# Minibinder variants against the sulfurtransferase GlpE

The target was GlpE, a bacterial thiosulfate sulfurtransferase. Its site combined a helical stretch with neighbouring loops, and the binder was a helical miniprotein of 92 residues.

Target sequence: MEDSMQAAYAGDRSVTEVFESLKADSSATLVDVRTNAEWTFVGIPDLSMIGKEVVLAEWQGFPSNGPHEGFANQLSDALMQKGLDQNAAIFFLCRSGVRSKAAAIAMTALGYKKCYNIANGFEGGHDAEGHRGSVSGWKAQGLPWSQG

Starting binder sequence: QTPEEIADYAIKKYEENVEKKVKKEKDEKEIQKEKDKLENLKRVYKKIVKIFKGKKDFELLLLVFQYVFVLIRDGEKIDEEKLLEIARKALQ

Computed backbone of the complex, before any changes:
Amino acid sequence: MEDSMQAAYAGDRSVTEVFESLKADSSATLVDVRTNAEWTFVGIPDLSMIGKEVVLAEWQGFPSNGPHEGFANQLSDALMQKGLDQNAAIFFLCRSGVRSKAAAIAMTALGYKKCYNIANGFEGGHDAEGHRGSVSGWKAQGLPWSQG
Amino acid sequence: QTPEEIADYAIKKYEENVEKKVKKEKDEKEIQKEKDKLENLKRVYKKIVKIFKGKKDFELLLLVFQYVFVLIRDGEKIDEEKLLEIARKALQ
């Protein structure tokens, strides 16, 4: 049998590219891997205007410091319950792109073919004063989100 | 369980992670950064505990602790005045 090389994940996409893909592809799904606290205090993308809901799946728990045991299998179960198979495009979101890249890699290893990391995440990089949310990312690009 | 006990437990778990990182790290600046994060966590948690003293809003307390934990762990700046104001308003 011939072996094939597999990329660790499908690559990075900008928040604008992600939003357009979510509009254009009925099976495309956004997974937010931040913590419940971040969803509460920072906000969550609002996809209601395009008829979608964000899938919420914490990459790391609290106060434990490692990834949730079974993250990939639990997320796979949730996606299958929504009628999605491993060919669906899945876009992973975190604060700035680090946790979501790890999540994309984990789901690719589980057999998902189109796992993308959202570059700059929800809050993006720091401005000159060291604050996030105004330079890059979902919030800074003016994409829809809600809090609360 | 009290806000102080919850804070102590979360601080202990963070301290364990700092010990693991420091054990493998050779750069004294990086070691000091991790120790500073731990001290910052302790300081901010103490302020939060004072706000929640005598309150039974433990679900809110855990969310505030988790948010601070994530920010400090990842080396993020904390706008403490805004965070504490949000917590106080949520308790009203």
């Amino acid at each position: 049998m011939e072996d094939s090389m597999q990329a660790a994940y499908a690559g990075d996409r900008s928040v604008t590219e992600v939003f357009e893909s979510l509009k254009a592809d009925s099976s495309a799904t956004l997974v937010d891997v931040r913590t419940n606290a971040e969803w509460t205090f920072v906000g969550i993308p609002d996809l209601s205007m395009i008829g979608k809901e964000v899938v919420l799946a914490e990459w790391q728990g609290f106060p434990s410091n490692g990834p949730h045991e079974g993250f990939a299998n639990q997320l796979s179960d949730a996606l299958m319950q929504k009628g999605l198979d491993q060919n669906a495009a899945i876009f992973f979101l975190c604060r700035s792109g680090v946790r979501s890249k790890a999540a994309a890699i984990a789901m690719t290893a589980l057999g998902y073919k189109k796992c993308y990391n959202i570059a700059n995440g929800f809050e993006g990089g720091h401005d000159a004063e060291g604050h996030r949310g105004s330079v890059s990312g979902w919030k800074a690009q003016g994409l829809p989100w809600s809090q609360g | 369980q009290t806000p102080e006990e919850i804070a102590d437990y979360a601080i202990k778990k963070y301290e364990e992670n700092v010990e693991k990182k420091v054990k493998k790290e050779k750069d004294e600046k990086e070691i000091q950064k991790e120790k500073d994060k731990l001290e910052n966590l302790k300081r901010v948690y103490k302020k939060i505990v004072k706000i929640f003293k005598g309150k039974k809003d433990f679900e809110l307390l855990l969310l505030v602790f988790q948010y601070v934990f994530v920010l400090i762990r990842d080396g993020e700046k904390i706008d403490e005045e805004k965070l504490l104001e949000i917590a106080r308003k949520a308790l009203q």

On the target, helices contributed Asn36, Ala37, Glu38, Thr40, Phe41, Val42 and Arg99 to the site. Loops supplied Thr35, Glu58, Gln60, Phe62 through Gly66, Arg95, His126 and Arg132.

All structures and effects described here were computed rather than measured, so they remain plausible but untested predictions. The starting binder, which could not be placed reliably on the target, served as the first working design.

## 1. L63N and F69N

With L63N and F69N, both in helix 3, the mutant was predicted to bind better than the start. It took up a defined position, with binder Asn63 hydrogen bonding to target Asn36. Binder Asn69 lay against target Phe62 and hydrogen bonded to target Asn65, a bond that a phenylalanine side chain cannot make. Either edit could have been responsible, and both entered the working design.

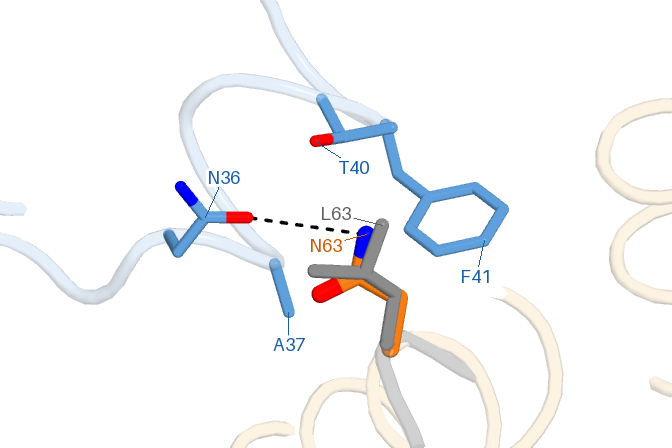
L63N, with the old side chain in gray, the new one in orange, and target Asn36, Ala37, Thr40 and Phe41 in blue. Here and below, any dashes link polar atoms that lie close in one sampled model; the description keeps to bonds found in a majority of the models.

## 2. N17L and N63L

Combining N17L in helix 1 with N63L gave a mutant predicted to bind far worse, with no dependable placement. Binder Asn17 had hydrogen bonded to the backbone of target Ser64, and binder Asn63 to target Asn36. Leucine's side chain can make neither bond, but the pair did not reveal which change mattered. Neither was kept.

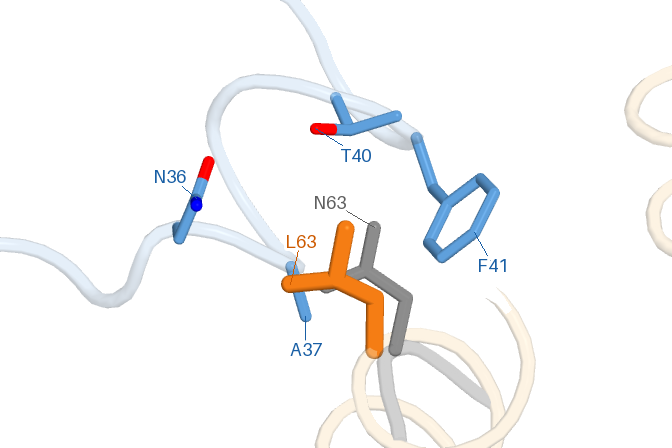
N63L beside target Asn36, Ala37, Thr40 and Phe41.

## 3. V64W and I86Y

The mutant carrying V64W in helix 3 and I86Y in helix 4 was predicted to bind much worse and was dropped. Binder Val64 and Ile86 had each only grazed target Phe41. Larger rings might have extended that contact, yet no reliable complex formed, perhaps because they crowded the interface or the binder's own helices.

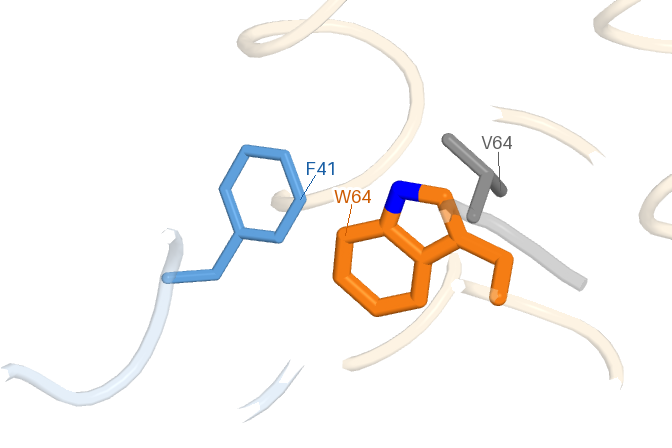
V64W next to target Phe41.

## 4. V64N and V70K

V64N and V70K, both in helix 3, made predicted binding far worse and were discarded. Binder Val64 had brushed target Phe41, while binder Val70 had rested against target Glu38. Although lysine could in principle pair with that glutamate, the mutant had no settled position. Compact nonpolar side chains may have fitted better at one or both places.

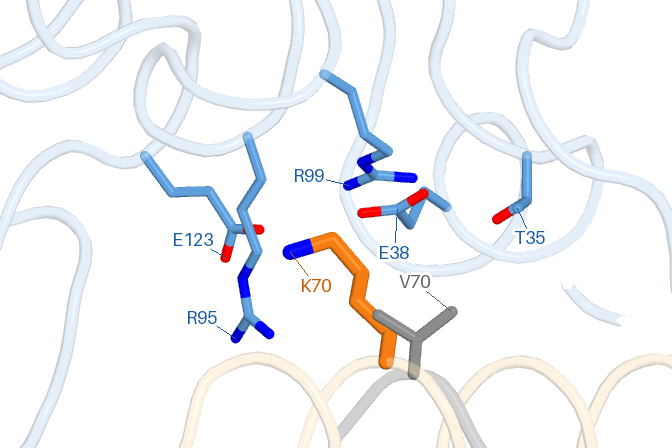
V70K laid onto the working design's pose, near target Thr35, Glu38, Arg95 and Arg99.

## 5. V64K and Q66E

Given V64K and Q66E, the binder was predicted to bind far worse, and the working design stayed unchanged. Binder Gln66 in helix 3 had contacted target Thr35, Ala37 and Phe62 and hydrogen bonded to the backbone of that alanine. The mutant's placement was uncertain. Both edits introduced charge, which is costly to shield from water and may have suited this surface poorly.

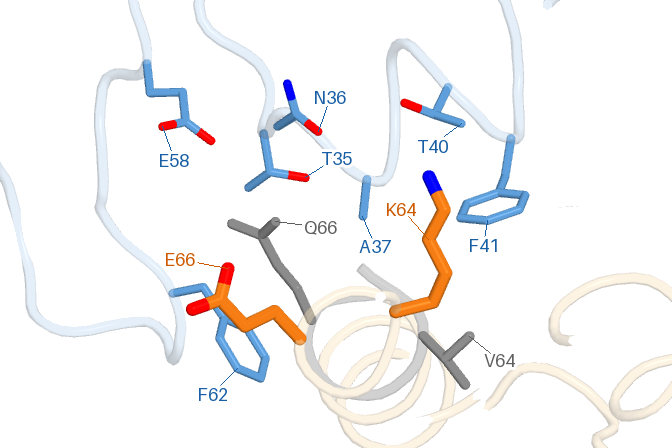
Q66E and V64K with target Thr35, Ala37, Phe41, Glu58 and Phe62.

## 6. E76Q

The single loop edit E76Q yielded a mutant predicted to bind much worse. Binder Glu76 had formed a salt bridge with target Arg95. Glutamine has nearly the same shape but no charge, so the loss of a defined complex suggested that the negative charge itself mattered. The glutamate was retained.

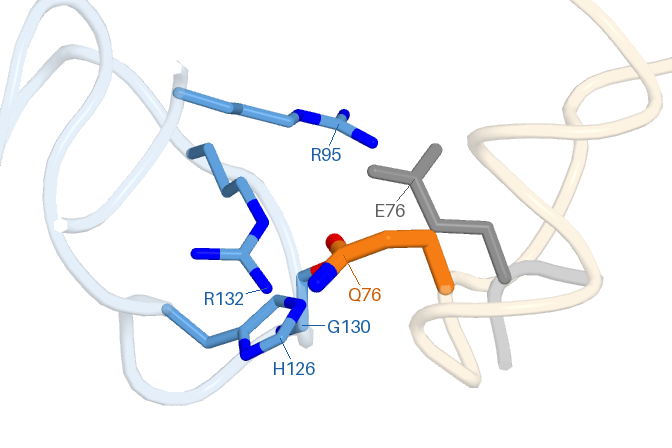
E76Q overlaid on the working design's pose, with target Arg95, His126 and Arg132.

## 7. A90F

Predicted binding was far worse with A90F in helix 4, and the edit was left out. Binder Ala90 had sat against target Phe41. Two aromatic rings can stack, but this mutant found no convincing position, possibly because a space that fitted a methyl group could not take a ring.

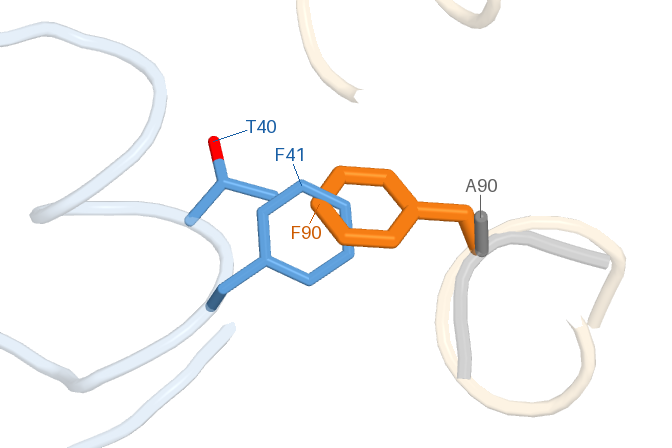
A90F superimposed on the working design's pose, beside target Phe41.

## 8. K89T

The K89T mutant, altered in helix 4, was predicted to bind worse. Binder residue 89 touched target Phe41 as either lysine or threonine, and binder Glu76 even gained a salt bridge with target Arg132. The contacts therefore did not explain the decline. The working design kept its lysine.

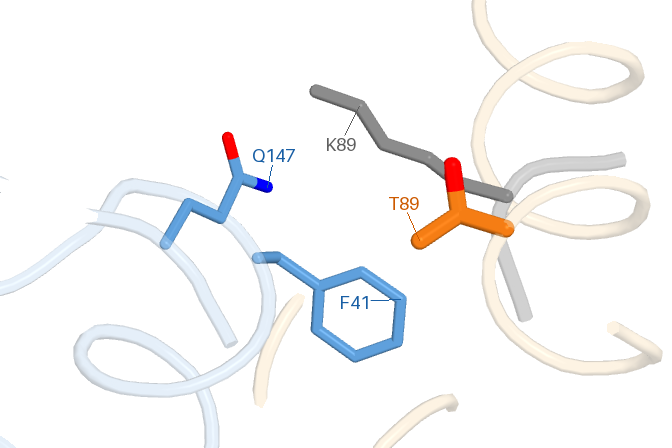
K89T with target Phe41 and Gln147.

## 9. F65R and A90Y

Together, F65R in helix 3 and A90Y were predicted to make binding far worse, leaving no trustworthy arrangement. Binder Phe65 had met target Phe62, and binder Ala90 had met target Phe41. Trading an aromatic contact for a charge could have hurt, as could a second attempt to fit a ring at position 90. Both edits were set aside.

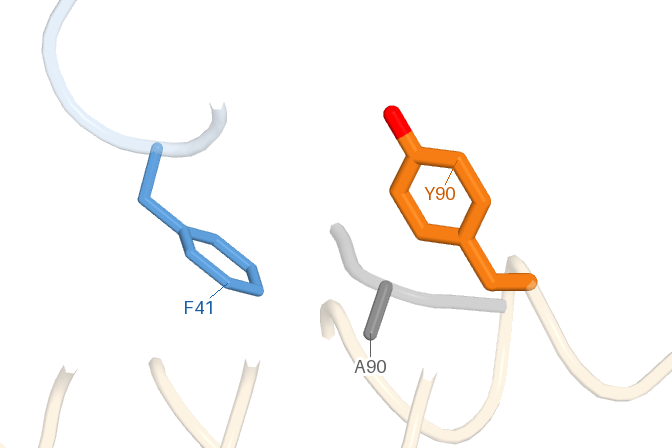
A90Y laid onto the working design's pose, next to target Phe41.

## 10. V70N and K89M

A mutant with V70N and K89M was predicted to bind much worse and was not carried forward. Binder Val70 had contacted target Glu38, and binder Lys89 target Phe41, but their replacements could not be located with confidence. As in mutant 4, a polar residue at position 70 was a possible cause, though again it came with another edit.

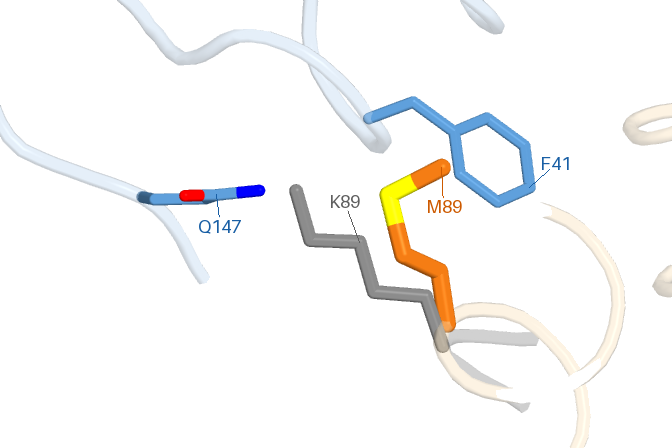
K89M overlaid on the working design's pose, with target Phe41 and Gln147.

## 11. L62K and Y67F

L62K and Y67F, both in helix 3, produced a mutant predicted to bind better, and it became the working design. Binder Lys62 preserved the leucine's contact with target Phe62, plausibly through its long hydrocarbon stem. Binder Phe67 kept the tyrosine's contacts with target Phe41 and Val42 and also reached target Ala37.

Elsewhere, binder Ala10 met target Phe62, and binder Asn63 and Val64 settled against target Phe41. Contacts were lost between binder Asn69 and target Phe62 and between binder Arg73 and target Asn65, as was the salt bridge from binder Asp74 to target Arg132. Removing the hydroxyl may have let the ring sit more snugly on a nonpolar patch, but neither edit was tested alone.

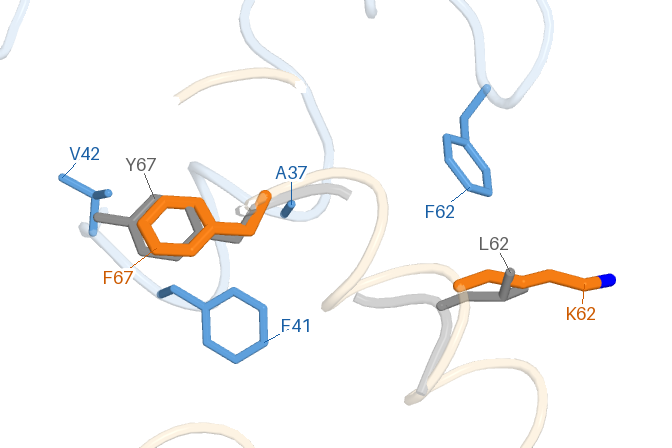
Y67F and L62K with target Ala37, Phe41, Val42 and Phe62.

## 12. K13L and F67N

With K13L in helix 1 and F67N, binding was predicted to be far worse than for the new working design, so neither was adopted. Binder Lys13 had leaned on target Pro63, while binder Phe67 had covered target Ala37, Phe41 and Val42. No clear binding mode remained. A small polar asparagine probably replaced the ring poorly, although K13L may have contributed.

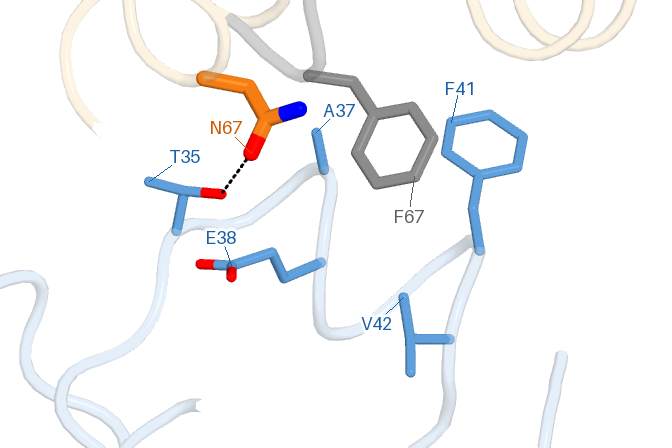
F67N among target Thr35, Ala37, Glu38, Phe41 and Val42.

## 13. K55R and V70S

The mutant pairing K55R with V70S was predicted to bind far worse, lacked a reliable placement and was rejected. Binder Lys55, in a loop, had made no consistent target contact, whereas binder Val70 had nestled against target Glu38 and Arg95. Since K55R conserved the charge, losing the valine seemed the likelier cause, in line with the earlier polar replacements there.

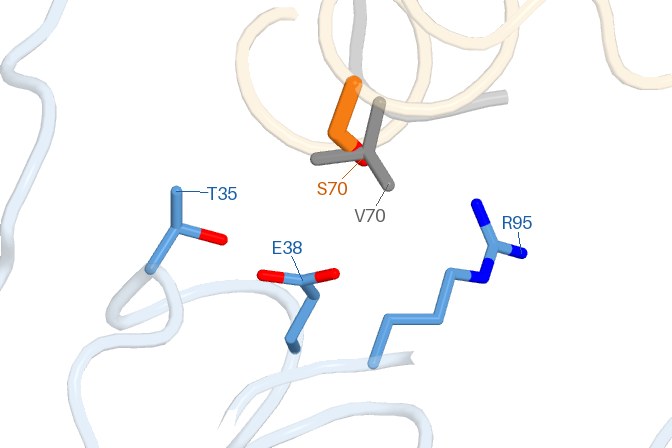
V70S near target Thr35, Glu38 and Arg95.

## 14. V64R and F67W

V64R with F67W led to much worse predicted binding, and both were dropped. Binder Val64 and Phe67 had shared target Phe41, with the binder's ring also reaching target Ala37 and Val42. The mutant could not be positioned with any certainty. Arginine's charge, tryptophan's bulk or both may have disrupted this close nonpolar fit.

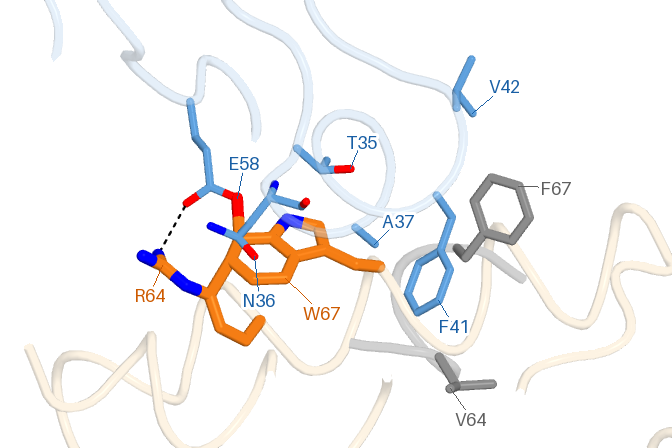
F67W and V64R with target residues including Ala37, Phe41 and Val42.

## 15. N63Y

On its own, N63Y was predicted to make the design bind far worse. Binder Asn63 had by now been hydrogen bonding to target Thr40 and touching target Phe41. Tyrosine left no well-defined complex, perhaps because its long, rigid ring was too large to fit against the target helix. The edit was not kept.

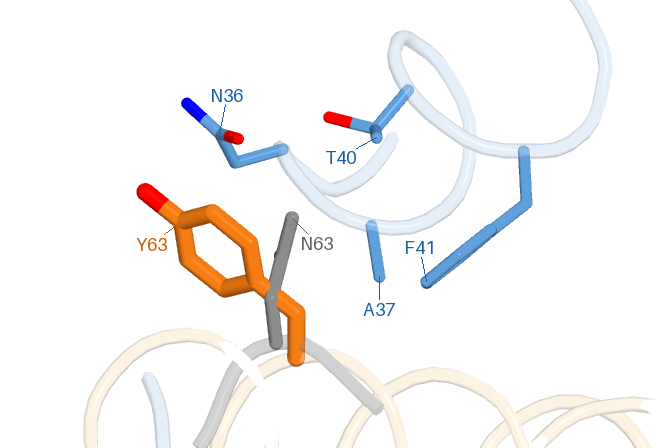
N63Y beside target Asn36, Ala37, Thr40 and Phe41.

## 16. V64R and Q66N

The mutant bearing V64R and Q66N was predicted to bind much worse and was discarded, its position unresolved. Binder Gln66 had fitted among target Thr35, Ala37 and Phe62, hydrogen bonding to the alanine's backbone and to target Glu58. Asparagine, one carbon shorter, may have fallen short of those partners. The arginine replacing binder Val64 beside target Phe41 could equally have been responsible.

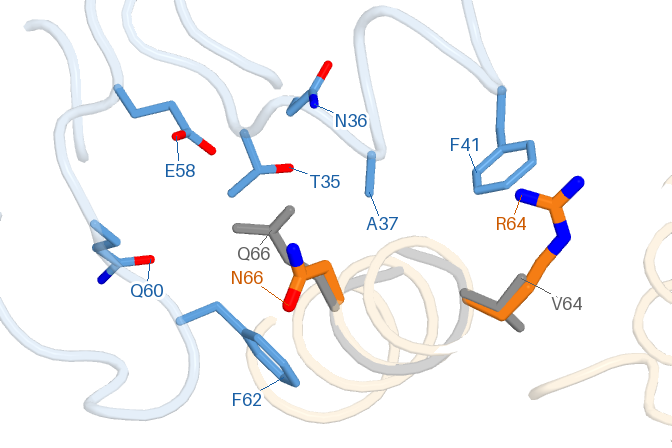
Q66N and V64R laid onto the working design's pose, with target Thr35, Ala37, Phe41, Glu58 and Phe62.

## 17. N63L

With N63L alone, the mutant was predicted to bind far better, and the edit was kept. Binder residue 63 gave up its hydrogen bond to target Thr40 but, as leucine, lay across target Asn36, Ala37 and Phe41. Binder Phe67 also gained contact with target Glu38. Leucine probably supplied useful nonpolar surface without tyrosine's bulk.

This restored the starting residue, suggesting that F69N had driven the gain in mutant 1 and N17L the loss in mutant 2. That reading remained tentative, because binder positions 62 and 67 had changed in between.

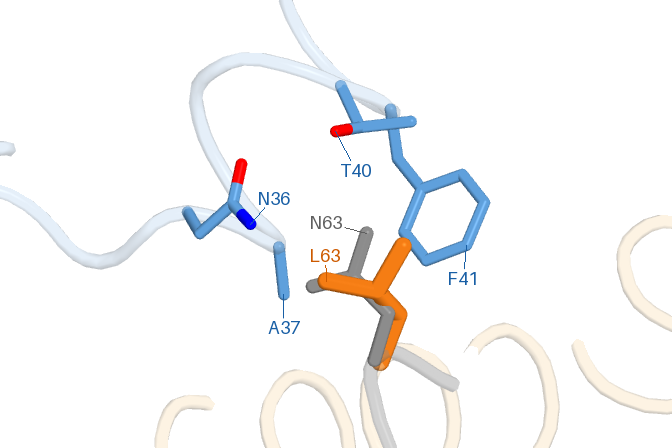
N63L with target Asn36, Ala37, Thr40 and Phe41.

## The final design and the target's preferences

Mutant 17 was the best overall and was predicted to bind far better than the start, with a confidently modelled interface. It differed from the start by L62K, Y67F and F69N.

Final binder sequence: QTPEEIADYAIKKYEENVEKKVKKEKDEKEIQKEKDKLENLKRVYKKIVKIFKGKKDFELLKLVFQFVNVLIRDGEKIDEEKLLEIARKALQ

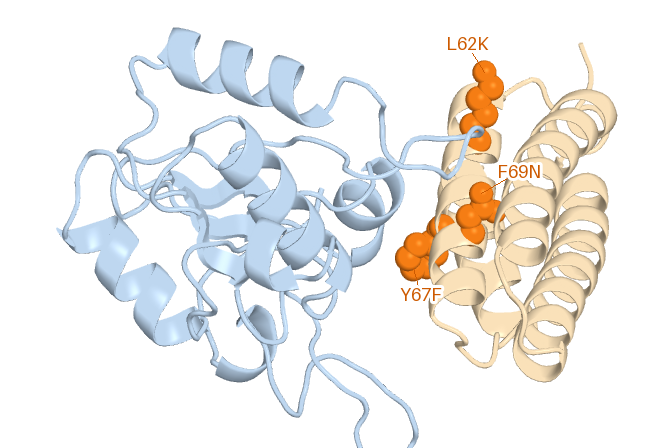
The whole final complex, with the target in pale blue, the binder in pale orange and side chains that differ from the start as orange spheres.

The predictions favored an interface carried by binder helix 3. Against the target patch around Ala37 and Phe41, they preferred closely fitting nonpolar side chains: binder Leu63, Val64 and Phe67, supported by Ile86, with Val70 beside target Glu38. Target Phe62 was met by binder Ala10, Lys62, Phe65 and Gln66. Many of these preferences rested on paired edits, while Leu63 was tested alone.

Around that core, the favored design used binder amides for hydrogen bonds: Gln66 to target Ala37 and Glu58, Asn17 to target Ser64, and Asn69 to target Asn65. It met the target's basic loops with acids, binder Asp74 pairing with target Arg95 and binder Glu76 with target Arg95 and Arg132.

On the binder, the predictions argued against neutralizing Glu76, placing aromatic rings at 63 or 90, and shortening Lys89 to threonine. Less directly, they disfavored polar or bulky residues at 64, polar residues at 70, asparagine or tryptophan at 67, and replacing Asn17, Phe65 or Gln66.